Scientist: The target is an HTH cro/C1-type domain-containing protein from unclassified Elusimicrobiota.

Target sequence: MRSSSSSSLPEGSHAFSELVQEKMRERGLGLRALCREAGLDPSFFSKVLAGKRSPPAEEDALRRLAAALGLDAPRLIVAAGRIPGEWGRLLQDENLFCQVHEALTGQRCRPAAQPLPSVHPERSFGEELL

Starting minibinder: SSSESNKEEFKKMLEYVKRLIELLEKAIEKYEKEGAEKDEEGAKRIKRLKEILEILKPMAEILEEILSS

Computed backbone of the complex, before any changes:
């Protein structure tokens, strides 16, 4: 039996590192310049891109990375295995479900009648909603 | 297996977002069919639902992309 099947699938950081490196190549942006703009340690981030460490945990760091790379921030955040904070707040907005329910049935609904999705923003917060 | 857990969470979120898009489109269609856009309050309600729809569609696209890779 072959023991070479240790080529297990990449972790969640594989999509992140591929996206980041692709954009670095497209924009001619080096590691040090990118880390300077994003406020990240180049030694740490080099290991992240090599798949040796998880992507940055802070949503703000991911947003700074996306801005430096010209990437859509939600796309990069999801590639890092996280949910943008404003997504969670929107999806848990009970007024949205009541508006939809009223439009479809002609009856008002209580804000607590909607099922809540099982998503949590990382203890980060979005500033643009509400 | 944390990759499997994230993938399952993203899949559940995508399913929920797609269902919500469907419901919003139906709600907008129903309001427009009833002529609700003809008065100012109805037009504001439809506009709000359409704005939310514009946020949800890119959300679904991003989730589909990550789940297909």
């Amino acid at each position: 039996m072959r023991s070479s099947s240790s080529s297990s699938l990449p972790e969640g950081s594989h999509a992140f590192s591929e996206l980041v490196q692709e954009k670095m190549r497209e924009r001619g942006l080096g590691l040090r310049a990118l880390c300077r703009e994003a406020g990240l340690d180049p030694s740490f981030f080099s290991k992240v891109l090599a798949g040796k460490r998880s992507p940055p945990a802070e949503e703000d760091a991911l947003r700074r990375l996306a801005a430096a790379l010209g990437l859509d921030a939600p796309r990069l955040i999801v590639a890092a295995g996280r949910i943008p904070g404003e997504w969670g707040r929107l999806l848990q907005d009970e007024n949205l479900f009541c508006q939809v329910h009223e439009a479809l049935t002609g009856q008002r609904c209580r804000p607590a009648a909607q099922p809540l999705p099982s998503v949590h923003p990382e203890r980060s917060f979005g500033e643009e909603l509400l | 297996s944390s990759s499997e857990s994230n993938k399952e969470e993203f899949k559940k979120m995508l399913e929920y977002v797609k269902r919500l898009i469907e419901l919003l489109e139906k709600a907008i269609e129903k309001y427009e069919k009833e002529g609700a856009e003809k008065d100012e309050e109805g037009a504001k309600r439809i506009k709000r639902l359409k704005e939310i729809l514009e946020i949800l569609k890119p959300m679904a696209e991003i989730l589909e992309e990550i789940l297909s890779s």

All structures and outcomes here are computed predictions, not measurements.

What happens with the binder changes F10N, Y16V and R48I?

Colleague: The variant underperforms badly in silico. In the starting binder, F10 rests against target V78, G81 and I83, Y16 meets target L91, and R48 grazes target Q99. The variant cannot be placed reliably. Losing two aromatic rings may remove important nonpolar packing.

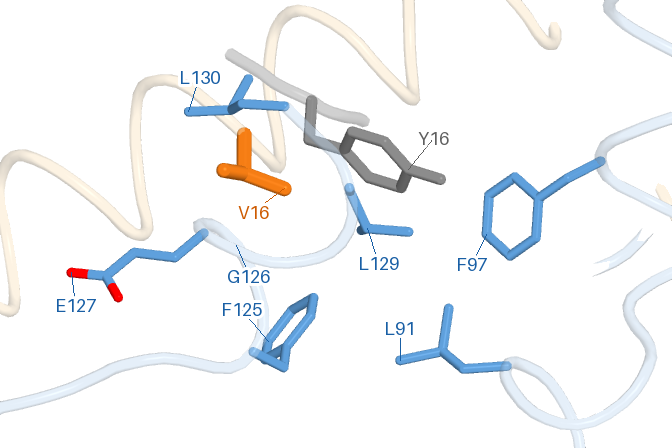
Binder change Y16V near target L91 and F125, with the old side chain gray, the new one orange and target residues blue. These views use one predicted model apiece and draw its polar contacts as dashes; only those that persist from model to model count as bonds in the text.

Scientist: What about L24W, L49H and I62L on the starting design?

Colleague: The modelled interface deteriorates sharply. Binder L24 originally contacts target V100, L49 meets target Q99, and I62 sits against target P74, R75, V78 and W87. No dependable pose emerges, so crowding by tryptophan or the polarity of histidine is only a possible cause.

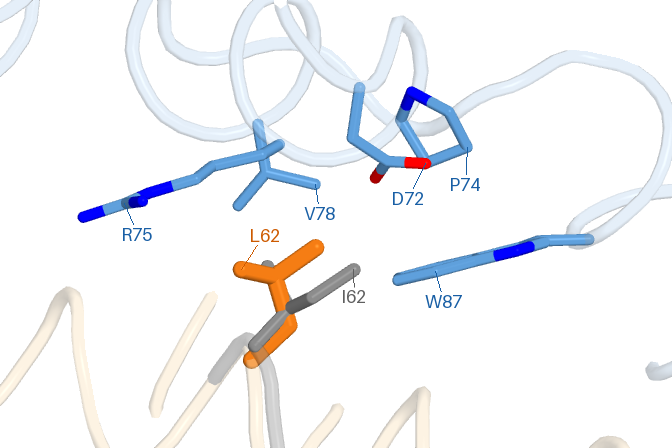
Binder change I62L beside target P74, R75, V78 and W87.

Scientist: And V17K, L20F and L24K, all in the first helix?

Colleague: This variant underperforms by a wide margin in silico. The original side chains face target L91, L96 and V100, with binder L20 making only light contact. The new arrangement is uncertain, but two charged lysines probably suit that hydrophobic surface poorly.

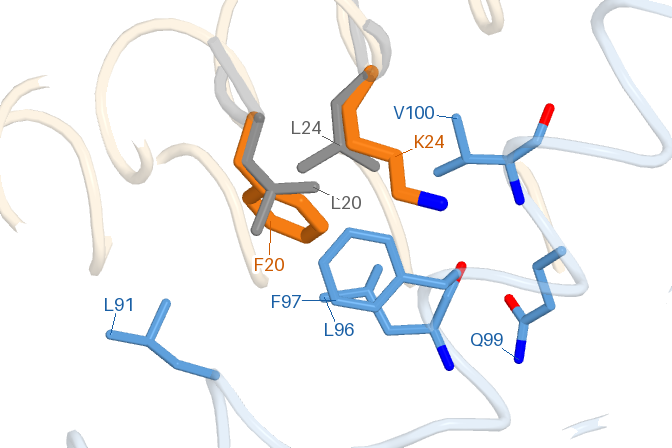
Binder changes L20F and L24K, overlaid on the earlier pose near target L91, L96 and V100.

Scientist: How do M13I, A27V and E65D fare?

Colleague: They perform about level in silico, so the start remains the incumbent. Binder I13 keeps target I83 but loses W87 and L91, while binder V27 adds target V100 and A103 to L104. Binder D65, still acidic, preserves the salt bridge to target R75. The pose shifts, and gains may offset losses.

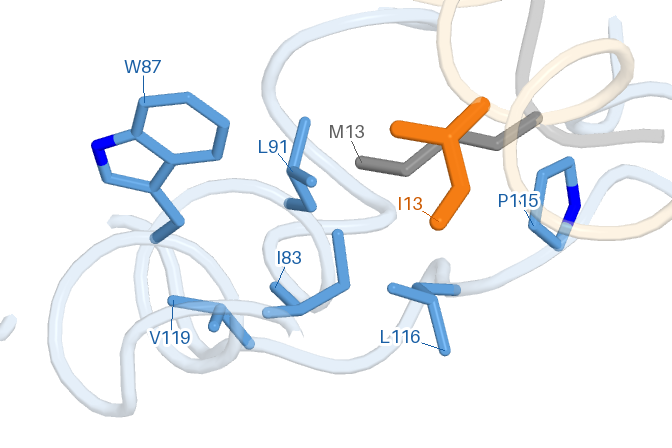
Binder change M13I near target I83, W87 and L91.

Scientist: What do L20F, K26M and L49F do?

Colleague: The modelled interface improves, and all three carry forward into a new incumbent. Where binder L20 only brushes target L91 and L96, F20 packs against target L96 and V100. Binder M26 settles onto target L104, which the lysine hardly reaches. In the second helix, F49 extends the leucine's contact with target Q99 to L96, V100 and A103. Nonpolar bulk seems to fill the space along this target helix, though no single change can take the credit.

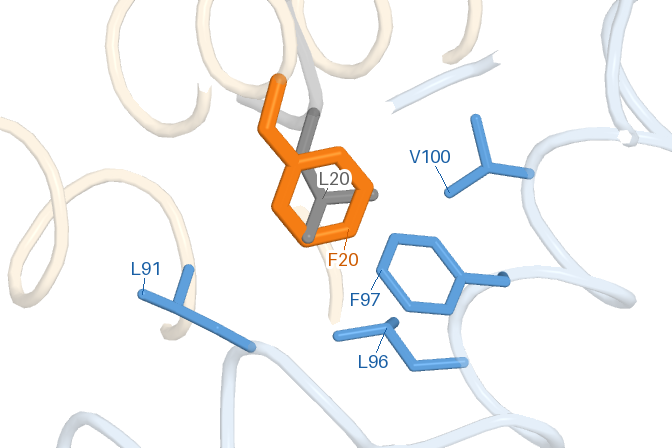
Binder change L20F beside target L91, L96, F97 and V100.

Scientist: From there, what about F10H, Y16K and I55Q?

Colleague: The modelled interface is essentially as good as before, and the incumbent stays. Binder H10 retains the packing on target V78, G81 and I83 and adds a hydrogen bond to the backbone of target R82. Binder K16 gives up the tyrosine's contact, now with target F125, and Q55 loosens contact with target L90. Those two contacts may be dispensable.

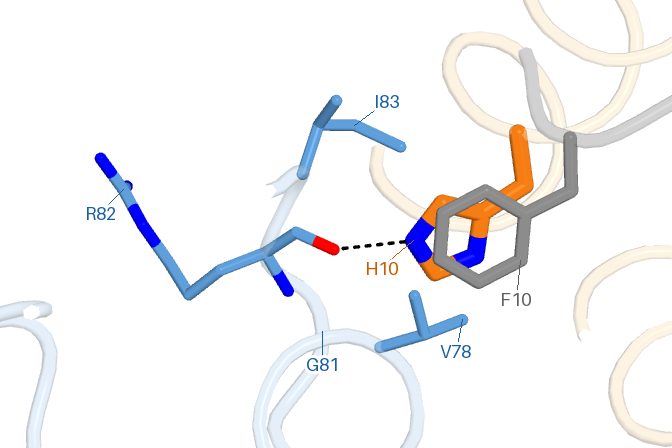
Binder change F10H among target V78, G81, R82 and I83.

Scientist: How does a variant with R19T, F20L and L67V compare?

Colleague: It underperforms heavily in silico. Binder L20 meets target F97 in place of L96 and V100. Binder T19 loses only a faint contact with target L130, and position 67 has no consistent partner either way. That makes removal of the ring the likeliest cause.

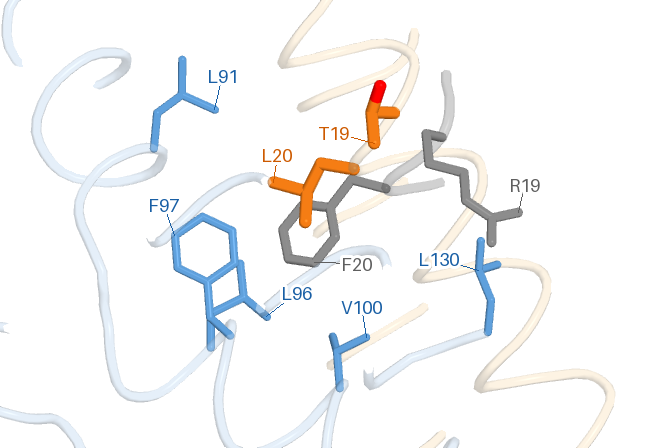
Binder changes F20L and R19T near target L96, F97, V100 and L130.

Scientist: Suppose the changes are S3A, L23I and Y31F.

Colleague: The modelled interface deteriorates. Binder A3 adds target P10 to E11, and F31 keeps target A103. Binder I23 keeps target L104 while trading L129 for F97, V100 and H101. The pose shifts, however, separating binder F20 from target V100 and binder R45 from target Q99, and breaking binder K30's hydrogen bond to the target A103 backbone. The new contacts apparently fail to compensate.

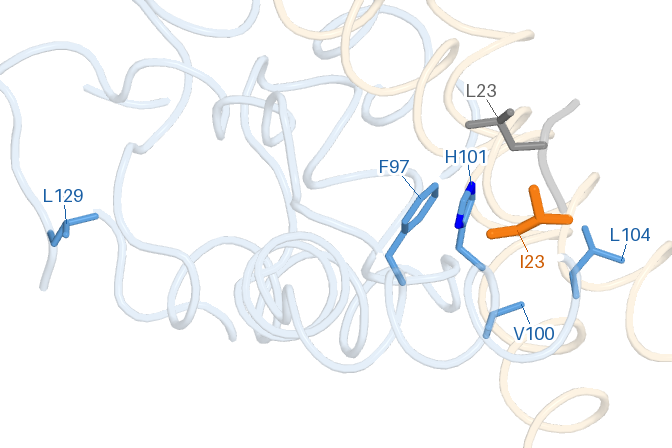
Binder change L23I near target F97, V100, H101, L104 and L129.

Scientist: What comes of F10W, V17L and I52L?

Colleague: A large deterioration of the modelled interface. In the incumbent, F10 lies against target V78, G81 and I83, V17 against target L91, and I52 against target L90 and L96. The variant has no trustworthy placement. All three remain hydrophobic, so size or shape may be the trouble.

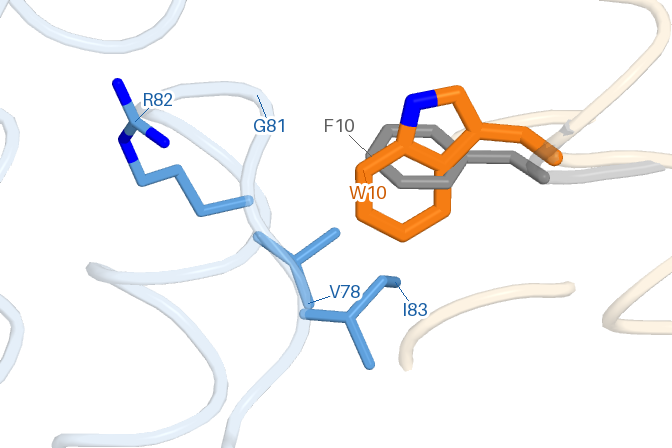
Binder change F10W, overlaid on the earlier pose beside target V78, G81, R82 and I83.

Scientist: And Y31I, F49H and E65R?

Colleague: In silico, they underperform severely. Binder Y31 normally contacts target A103, F49 covers target L96, Q99, V100 and A103, and E65 pairs with target R75. With no reliable new pose, I can only infer that histidine is too polar for that patch, or that arginine repels its would-be partner.

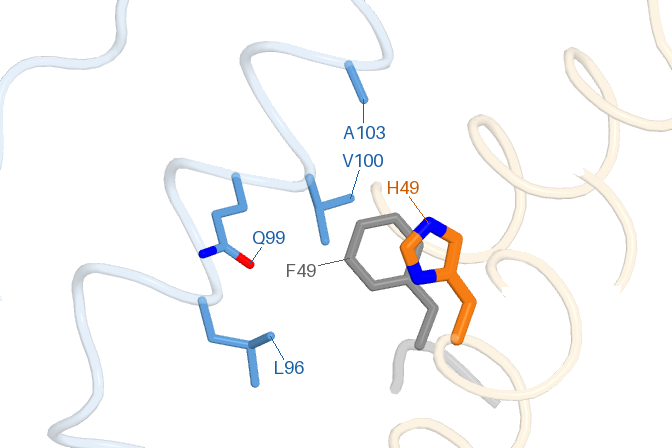
Binder change F49H facing target L96, Q99, V100 and A103.

Scientist: What is the result of K30L, F49L and I62V?

Colleague: The modelled interface deteriorates greatly. Leucine cannot make binder K30's side-chain hydrogen bond to the target A103 backbone. The other changes shrink side chains facing target L96 and V100 at one end of the site and target V78 and W87 at the other. Thinner packing is plausible, but the pose is too uncertain to show it.

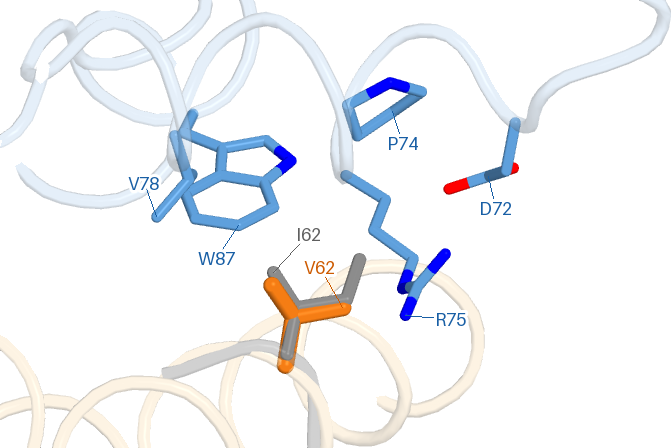
Binder change I62V, overlaid on the earlier pose near target P74, R75, V78 and W87.

Scientist: How about Y16E, F20Y and I62L?

Colleague: That variant underperforms the incumbent in silico. Binder position 16 switches from target F125 to L91. Binder Y20 keeps target L96, gains L91 and hydrogen-bonds to the target F97 backbone, but leaves V100. Binder L62 loses target P74, and binder I66 loses target A79. The lost packing may outweigh the added hydrogen bond.

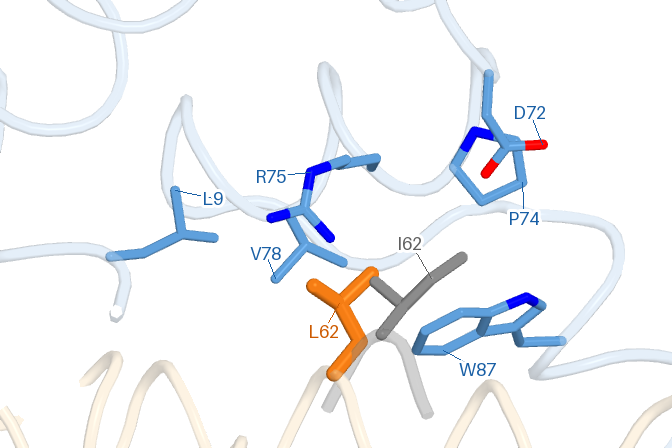
Binder change I62L with target P74, R75, V78 and W87.

Scientist: Where do K30R, I52V and I62V land?

Colleague: Roughly even in silico, so they are not kept. Binder R30 moves the backbone hydrogen bond from target A103 to L104, V52 retains target L90 and L96, and V62 loses target P74. Salt bridges appear from binder K7 to target E11 and binder R48 to target D93. Since I62V is tolerated here, suspicion for its earlier variant falls more on K30L or F49L.

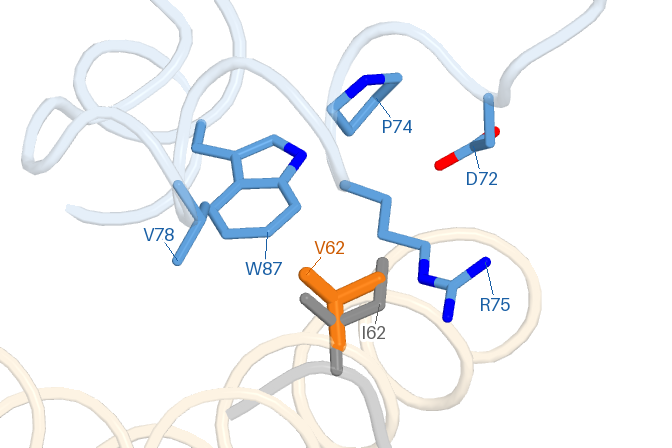
Binder change I62V beside target P74, R75, V78 and W87.

Scientist: What happens with K7V, F49L and S69Q?

Colleague: The modelled interface deteriorates markedly. Binder V7 and Q69, at previously unengaged positions, merely graze target E11 and A15. Binder L49 only skims target Q99 and V100, giving up the ring's broad coverage, and binder R45 loses both target Q99 and its salt bridge to target E102. This again suggests that binder F49 is an anchor.

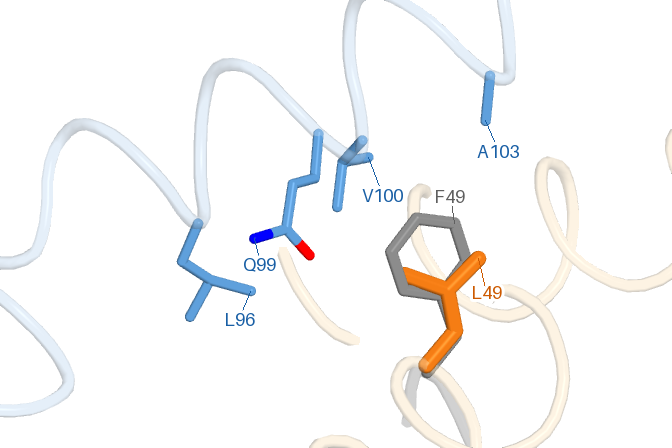
Binder change F49L opposite target L96, Q99, V100 and A103.

Scientist: And with F20M, M26F and L56R?

Colleague: The variant underperforms substantially in silico. Binder M20 keeps target L96 but exchanges V100 for F97, while binder F26 scarcely meets the methionine's partner, target L104. Binder position 56 moves from target L90 to L91, and the shifted pose takes binder I52 off target L90. Poorer packing and a charge beside leucines could both contribute.

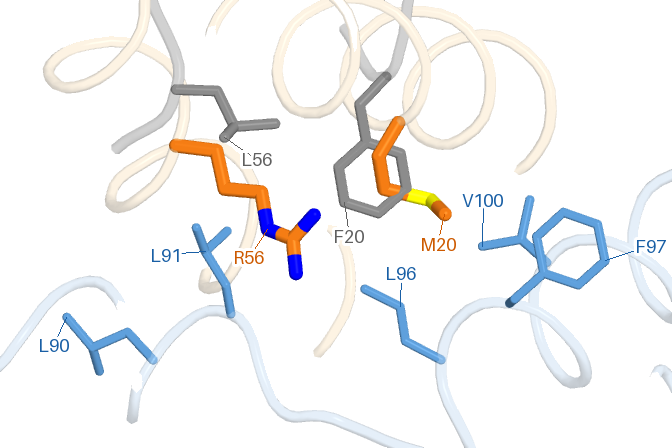
Binder changes F20M and L56R near target L90, L91, L96, F97 and V100.

Scientist: How do M13F, Y16K and P58H fare?

Colleague: They outperform the incumbent in silico, and this variant replaces it. Binder F13 keeps the methionine's contacts with target I83 and L91 and adds W87 and G88. Binder H58 hydrogen-bonds to target D72, where proline has no steady partner, and removing proline may also regularize the helix. Binder K16 leaves target F125 and just brushes L91, while binder V17, I55 and I66 each shed some contact. Y16K also appears in a neutral variant, so the other two changes are likelier contributors.

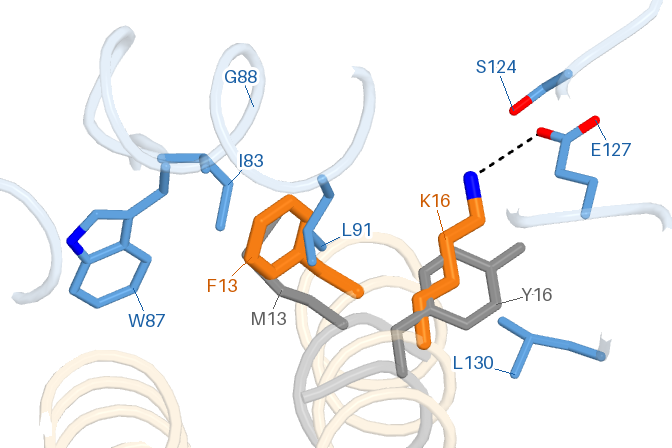
Binder changes M13F and Y16K near target I83, W87, G88 and L91.

Scientist: On that background, what do F10H, K30R and R45L do?

Colleague: The modelled interface holds about steady, leaving the incumbent in place. Binder H10 and R30 keep most of the old packing and add hydrogen bonds to the backbones of target R82 and L104, respectively. Binder L45 retains target Q99 but cannot form the salt bridge to target E102. These effects may cancel.

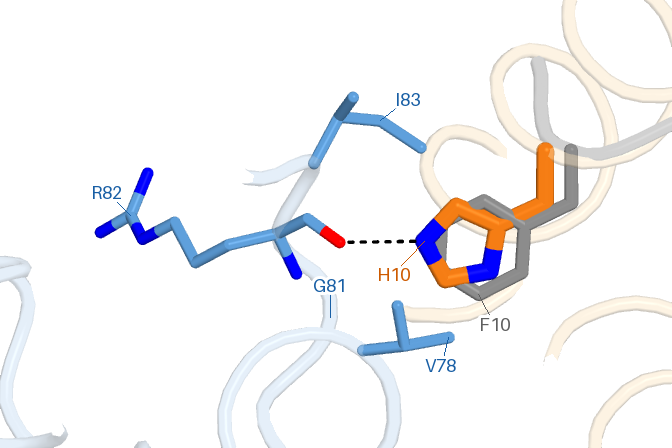
Binder change F10H next to target V78, G81, R82 and I83.

Scientist: What about S3H, E22R and R45T?

Colleague: The variant roughly matches the incumbent in silico and is not adopted. Binder position 3 goes from grazing target G12 to resting on target E11, and position 22 remains unengaged. Binder T45 loses both target Q99 and E102, which suggests that the arginine's contacts are not essential.

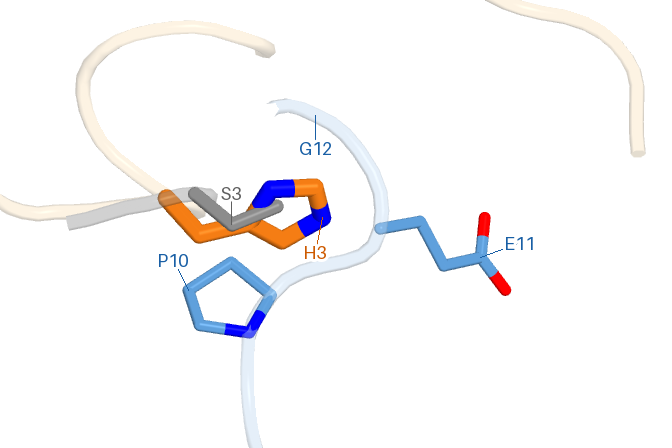
Binder change S3H near target P10, E11 and G12.

Scientist: Which design is best overall?

Colleague: The one combining L20F, K26M and L49F with M13F, Y16K and P58H. It far outperforms the start in silico, and its interface is predicted with confidence.

Final sequence: SSSESNKEEFKKFLEKVKRFIELLEMAIEKYEKEGAEKDEEGAKRIKRFKEILEILKHMAEILEEILSS

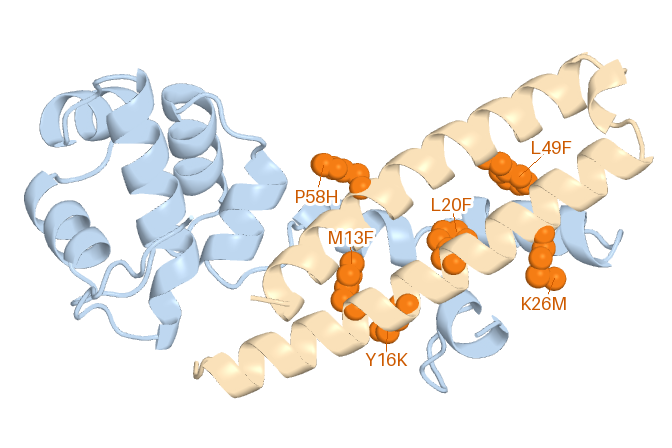
The whole final complex, with the target pale blue, the binder pale orange and side chains that differ from the start as orange spheres.

Scientist: What does this target want from a binder?

Colleague: The predictions favor a broad hydrophobic face across two helices, although the changes come in groups and individual roles remain inferences. The strongest pattern is phenylalanine at binder positions 20 and 49, against target L96 and V100. Every variant that replaces either ring underperforms in silico.

Binder F13 covers target I83, W87, G88 and L91, and position 10 accepts phenylalanine or histidine against the target loop from G81 to I83. Aliphatic binder residues complete the face: M26 and A27 on target L104, I52 on target L90 and L96, M59 and L63 on target W87, and I62 and I66 on target V78. At the polar edge, binder H58 pairs with target D72, and an acid at binder position 65 with target R75. Binder Y16 and R45 appear replaceable.

The predictions disfavor variants that put charge at binder positions 17, 24 or 56, reverse it at 65, or place asparagine or tryptophan at 10. They favor keeping the close nonpolar fit over trading it for extra hydrogen bonds or peripheral contacts.